Designing a minibinder against an HU domain-containing protein

A histidine, the only one in its sequence, sits on a helix of an HU domain-containing protein from Phocaeicola. Its ring can both pack against other side chains and form hydrogen bonds. This protein is the target, and the binder is an 82-residue minibinder. All structures and binding outcomes here are computed, and none is measured.

Target sequence: MKGVKMSINVTLVPYADAINKIGSKKKGFFPRSCARRSLSVMDLLSEMEEGNIARAIADKAVVEGFMHKLFETLKKGDLVKVDGYGYFKPILTTKEGTDKTRLKDEDIVFAKIDFVLTVAGKEKLKDTQFVIKSKNL

Starting binder: MKDRSSSDYFFKIYISLARMIVDLLEEAEREGDEEKRKEYEKALKSLYDEVSKYDSFTDEEIARLEEKFERIMRRLEEERRR

Predicted complex (target, then binder):
Amino acid sequence: MKGVKMSINVTLVPYADAINKIGSKKKGFFPRSCARRSLSVMDLLSEMEEGNIARAIADKAVVEGFMHKLFETLKKGDLVKVDGYGYFKPILTTKEGTDKTRLKDEDIVFAKIDFVLTVAGKEKLKDTQFVIKSKNL
Amino acid sequence: MKDRSSSDYFFKIYISLARMIVDLLEEAEREGDEEKRKEYEKALKSLYDEVSKYDSFTDEEIARLEEKFERIMRRLEEERRR
Repeated sequence: MKGVKMSINVTLVPYADAINKIGSKKKGFFPRSCARRSLSVMDLLSEMEEGNIARAIADKAVVEGFMHKLFETLKKGDLVKVDGYGYFKPILTTKEGTDKTRLKDEDIVFAKIDFVLTVAGKEKLKDTQFVIKSKNL
Repeated sequence: MKDRSSSDYFFKIYISLARMIVDLLEEAEREGDEEKRKEYEKALKSLYDEVSKYDSFTDEEIARLEEKFERIMRRLEEERRR
């Protein structure tokens, strides 16, 4: 029996050499993740409940309530910390065409929500394995 | 100024009702009561479907669902007392 593979497929993306190098030319790549599949929250909860759909549905109600409360809380300017992982942080930007030397309240918009890892959160990801897809070079 | 926590209440009763139905469903399974198990399974799926449209609900629709969920909660609580 083979277990589920615990790895991220990686595509290597070439980059141009630095313009002003002394002594050598460098070639290189930077890694990009390639998703294996896209899962919903219900998919995750069903796996957690080992296929017990009724329990997964009840669990989903909690997740939905949490997400609603989280968004309302972030709109109030609060940070939300998840012990052992990280915290949710609102990221703001300005409307297109805004005079940034004279910003007004109405020029500012909600750009996104970041999840910022703590040291503990980063540690949980350190054992991740990566598989480079050689055919994509 | 009045507390504007009505959305908090909606999710509170939604979560409570979902958990109660699962508890009753699992009890019916343990007792071998297939008729009750099917009833609770249908109720849970109906609850899931009704709430799936939450983002489009008006305040009136939310209030109506809160009243409906409260009635179901009371009925189920009475059934548990025998």

The binder's first helix lies along the target helix, reaching from target H68 and K69 at one end to A54 and R55 at the other. Its second helix adds contacts through L44 and Y48. Each variant is made from the current lead, the best design so far, and compared with it. Mutations always refer to binder residues.

Basically, Y14R/E26K/Y54D pushes predicted binding sharply downward. In the starting design, binder Y14 rests on target A61 and hydrogen-bonds to E64, binder E26 forms a salt bridge with target R55, and the binder's loop residue Y54 leans on target H68. The variant has no reliable placement on the target. A lysine facing R55 could be repelled, but the effects of the three mutations cannot be separated.

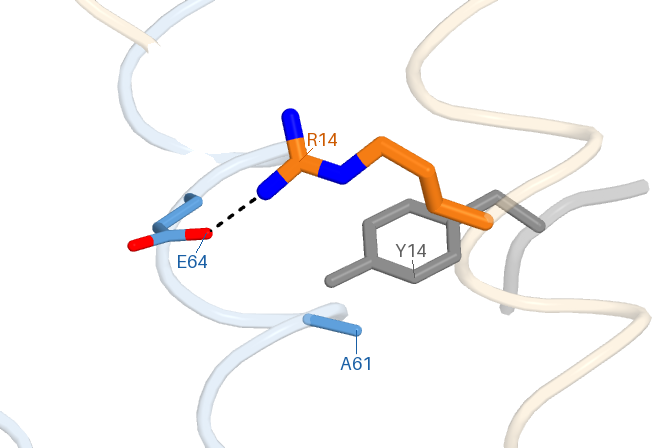
Y14R is shown near target A61 and E64, with the old side chain gray, the new one orange and target residues blue. Throughout, dashed lines are the polar contacts of just the one model drawn; the description keeps to bonds found in a majority of the models.

Within a loop of the binder, the D55Y change leaves predicted affinity about the same. Neither aspartate nor tyrosine keeps up a contact with the target here. Elsewhere, binder S7 loses its hydrogen bond to target H68 at no evident cost.

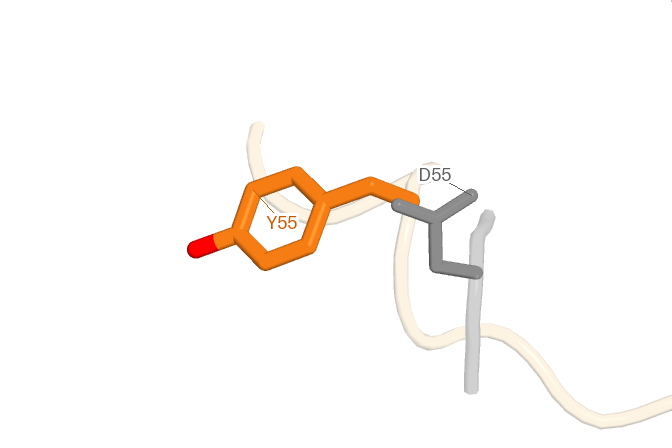
D55Y is shown, with no target residue near enough to draw.

Modelling F11L/Y14I/E26D suggests much poorer binding. Binder F11 had spread its ring over target E64, G65 and H68, a helical turn from Y14. Both rings give way to smaller branched chains, the acid paired with target R55 is shortened, and no convincing complex emerges. Lost aromatic surface is a plausible cause, though the shorter acid may contribute.

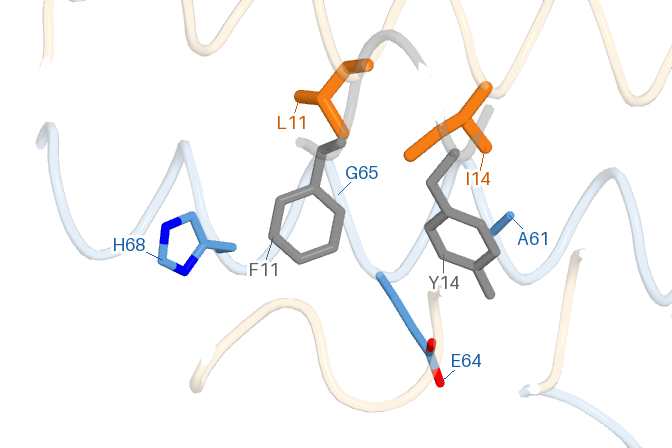
F11L and Y14I are shown with target A61, E64, G65 and H68.

On its own, Y14D drives predicted binding far downward, and the binder no longer settles into a clear position. Aspartate probably cannot cover target A61 as the ring did, and it puts a negative charge near target E64, the tyrosine's former hydrogen-bond partner.

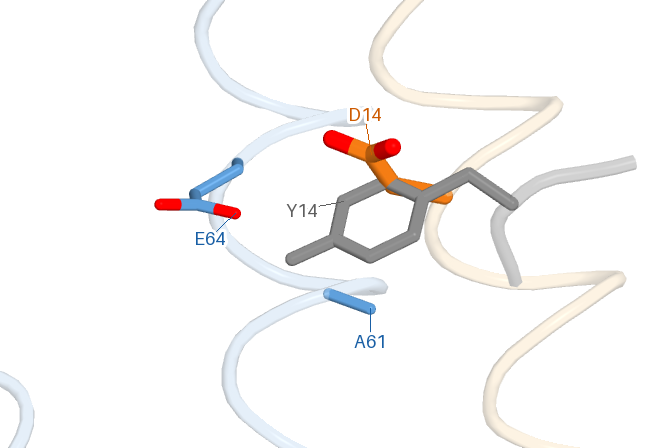
Y14D is shown with target A61 and E64, the variant overlaid on the earlier design's pose.

The D8N change makes little difference to the binder's computed affinity. Near the start of the first helix, D8 had formed a salt bridge with target K69, whereas the neutral asparagine only grazes target K69 and E72. That charge pair seems dispensable in the starting design, which remains the current lead.

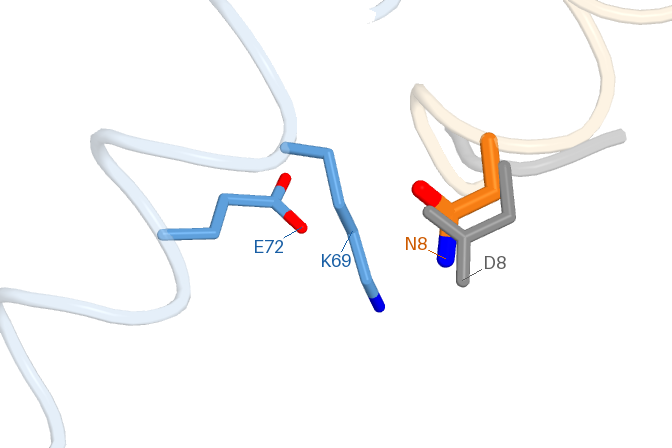
D8N is shown with target K69 and E72.

Evaluating S7A suggests better predicted binding, and this variant becomes the current lead. Serine had packed against target H68 and hydrogen-bonded to it. Alanine hardly reaches the histidine, but neighbouring binder D8 now gains a hydrogen bond to it. One reading is that removing the hydroxyl frees H68 for a better, charged partner. Alanine also generally favors helix formation.

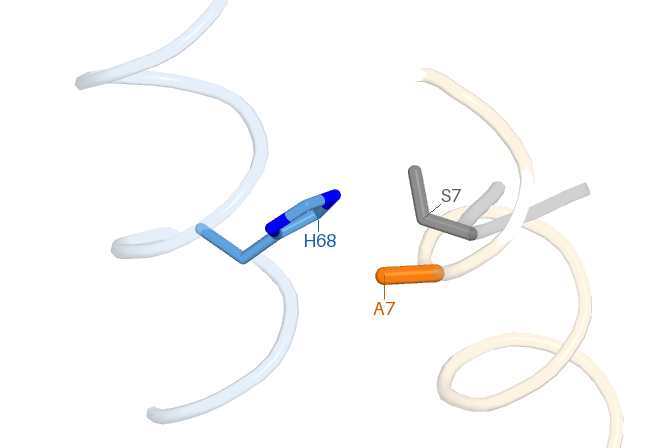
S7A is shown beside target H68.

Together, A7I/F11L/I15L send predicted binding steeply downward. On the first helix, A7 had lain at the edge of target H68, F11 across E64, G65 and H68, and I15 against A61 and V62. The variant cannot be placed with confidence. All three positions stay hydrophobic, which suggests that shape matters on this face, although no single mutation can be blamed.

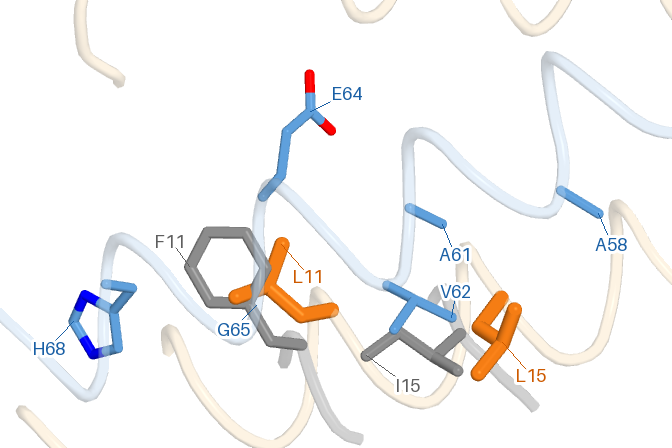
F11L and I15L are shown with target A58, A61, V62, E64, G65 and H68.

Within the binder carrying S7A, the D8N change decreases predicted affinity. Here D8 has both a salt bridge to target K69 and a hydrogen bond to target H68, while asparagine merely brushes those residues and E72. The same mutation was neutral earlier, so the aspartate appears to matter more once it also engages the histidine. A mutation's effect can depend on its neighbours.

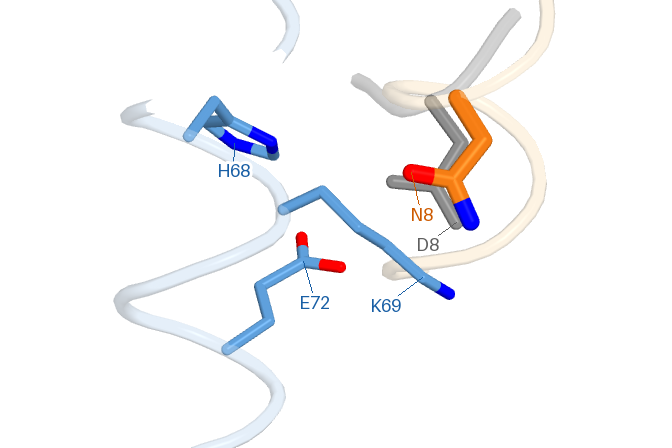
D8N is shown with target H68, K69 and E72.

The calculation for E26G points to poorer binding. At the far end of the first helix, the salt bridge to target R55 disappears, and glycine makes no lasting contact in its place. Binder Y48 picks up packing against target M42, apparently too little to compensate. Glycine's flexibility may also loosen the helix.

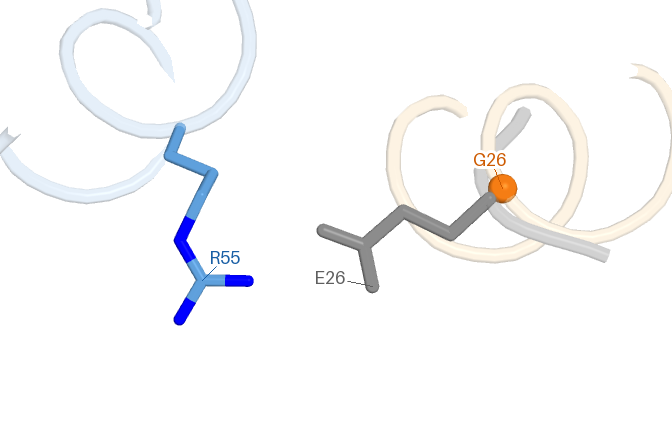
E26G is shown opposite target R55.

Basically, F11Y/I13V/Y48S pushes predicted binding upward, and all three mutations pass into the current lead. Tyrosine at position 11 covers target E64, G65 and H68 just as phenylalanine did. Position 13 has no persistent target contact before or after. On the second helix, Y48 had packed against target I57 and K60, which serine scarcely reaches. These contacts do not explain the gain, and the credit belongs to the set.

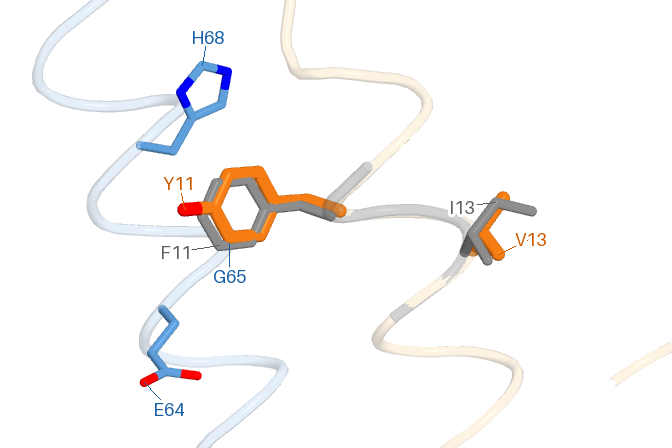
F11Y and I13V are shown with target E64, G65 and H68.

The I15N/V22A/E26V change greatly decreases the binder's expected affinity. It puts a polar amide where I15 met target A61 and V62, trims the valine that touched target A54, and removes the acid paired with target R55. No dependable bound arrangement remains. Losing hydrophobic packing and a charge pair together is probably more than the first helix can tolerate.

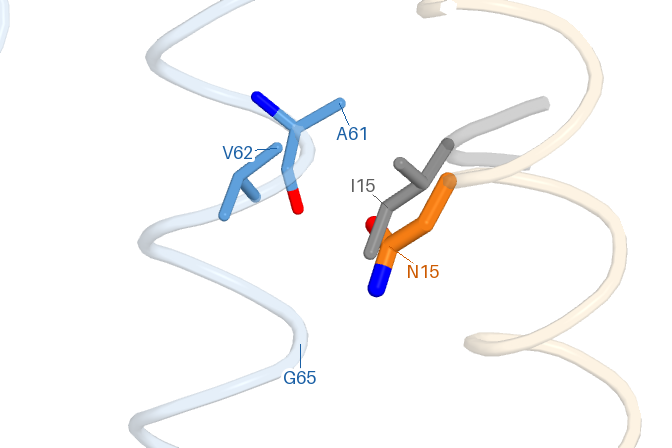
I15N is shown with target A61, V62 and G65.

Modelling A18K suggests far poorer binding. Binder A18 sits against target A58 in the middle of the interface, and with lysine there the prediction finds no well-defined complex. Two facing alanines let helices approach closely, so a long, charged side chain probably has neither room nor enough water around it.

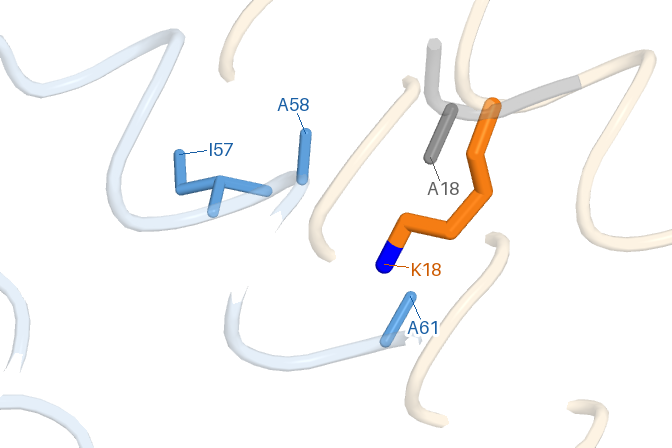
A18K is shown with target I57, A58 and A61.

A7L moves predicted binding essentially nowhere. Leucine packs against target H68, which alanine only skimmed, and binder R4 gains packing and a salt bridge with target E72. Extra contacts at the rim thus need not make a better design, and the current lead keeps alanine.

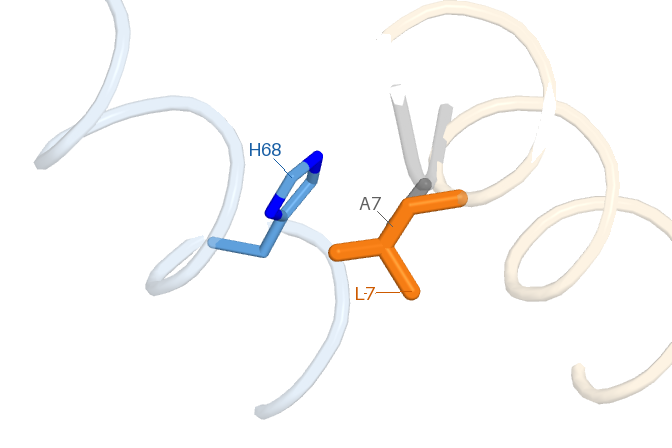
A7L is shown beside target H68.

Within the binder, the D8Q change lowers computed affinity. Glutamine hydrogen-bonds to target K69, but it gives up aspartate's salt bridge to that lysine and the hydrogen bond to target H68. Both neutral amides fall short when position 7 is alanine, suggesting that the negative charge is useful in this setting.

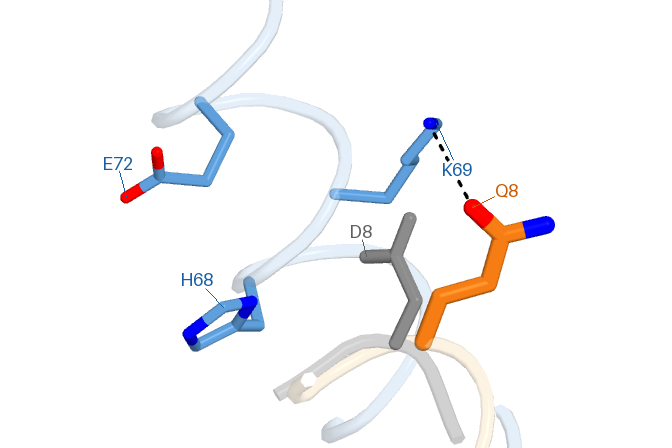
D8Q is shown with target H68, K69 and E72.

The prediction for R19Y indicates better binding, and the mutation joins the current lead. From the first helix, arginine made only glancing contact with target A58 and V62. Tyrosine packs against both and hydrogen-bonds to the side chain and backbone of target D59. A ring tipped with a hydroxyl seems well suited to this hydrophobic patch with a polar edge. The gain comes even though binder D8 loses its hydrogen bond to target H68.

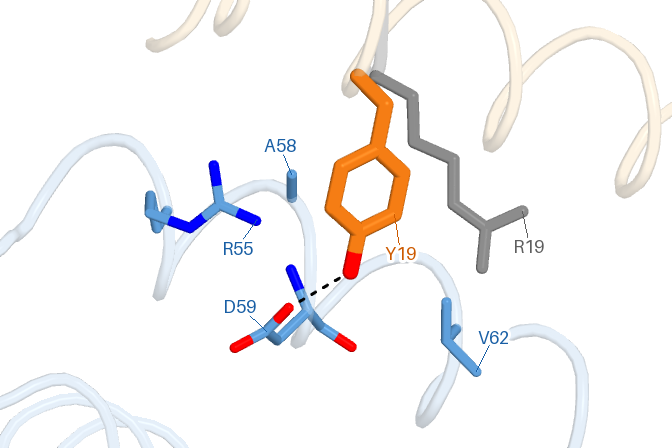
R19Y is shown with target R55, A58, D59 and V62.

Taken together, Y14E/A18R/L44Y push predicted binding far downward. The original residues had contacted target A61 and E64 from position 14, A58 from position 18, and A54 and I57 from position 44. Now the binder shifts. Its E14 pairs with target R32, its R18 lies on target V13 and P14 near the like charge of R32, and its Y44 touches target A16 and hydrogen-bonds to the P14 backbone. Binder Y19, L25 and S52 lose their contacts with target V62, A54 and K60, respectively. The shift fits the earlier results with an acid at 14 and a long base at 18, while the part played by L44Y is unknown.

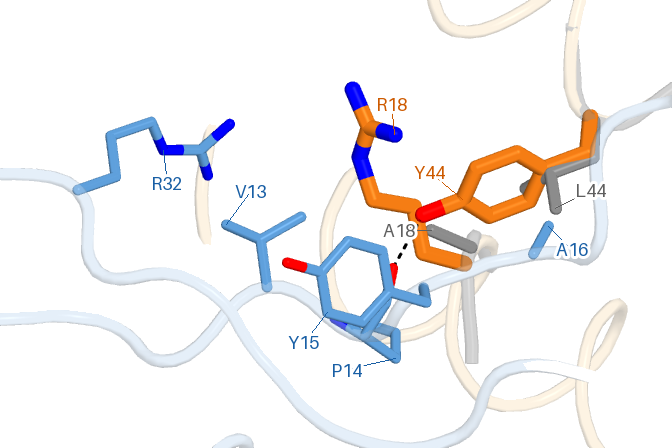
L44Y and A18R are shown with target V13, P14, Y15, A16 and R32, the earlier binder overlaid on the variant's pose.

The Y11L/Y14K/Y19L change sharply decreases modelled affinity. These three binder tyrosines had covered the target helix from A58 to H68 and supplied hydrogen bonds to its D59 and E64. Without them, the binder's position becomes uncertain. Lysine at 14 could in principle pair with target E64, but that possibility does not rescue the combination.

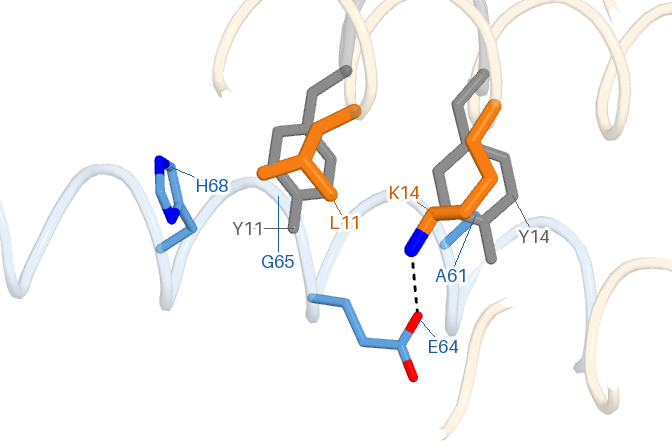
Y11L and Y14K are shown with target A61, E64, G65 and H68.

Modelling S5E suggests roughly unchanged binding. Position 5 lies in the loop before the first helix, where neither serine nor glutamate holds a steady contact with the target. The added charge appears to find no partner, and the mutation is not kept.

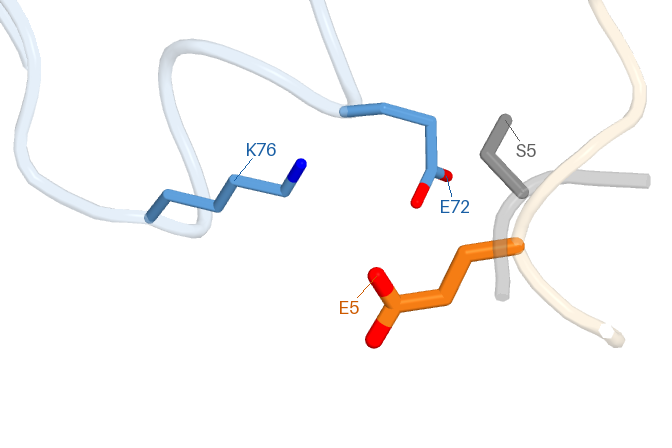
S5E is shown with target E72 and K76.

The best design overall carries S7A/F11Y/I13V/R19Y/Y48S. It is predicted to bind far better than the starting design, and its interface is modelled with confidence.

Final binder: MKDRSSADYFYKVYISLAYMIVDLLEEAEREGDEEKRKEYEKALKSLSDEVSKYDSFTDEEIARLEEKFERIMRRLEEERRR

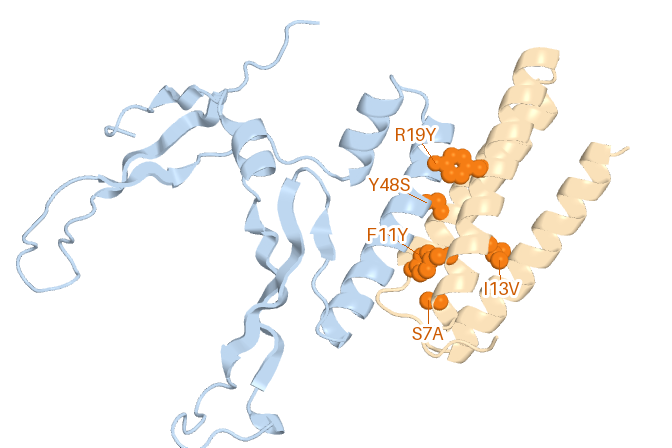
The whole final complex is shown with the target pale blue, the binder pale orange and the side chains that differ from the start as orange spheres.

For this target, the predictions favor a binder helix that lays aromatic rings over the small residues of the target helix. Binder position 11 suits tyrosine or phenylalanine across target E64, G65 and H68. Position 14 suits a tyrosine that covers target A61 and bonds to E64, and position 19 a tyrosine that covers target A58 and V62 and bonds to D59. Among these rings, a small alanine is favored at 18. Binder I15, V22, L25 and L44 supply further hydrophobic packing, and S52 hydrogen-bonds to target K60 and E64, though none of these is tested alone.

At the ends of the interface, the predictions favor acids, with binder D8 facing target K69 and binder E26 facing target R55, and they prefer alanine to serine at 7. They argue against aspartate at 14, a long charged chain at 18, glycine at 26, and neutral amides at 8 once alanine occupies 7. The loop mutations at 5 and 55 offer little, while every combination that replaces the ring at 11 or 14 with a nonaromatic side chain is predicted to bind far worse.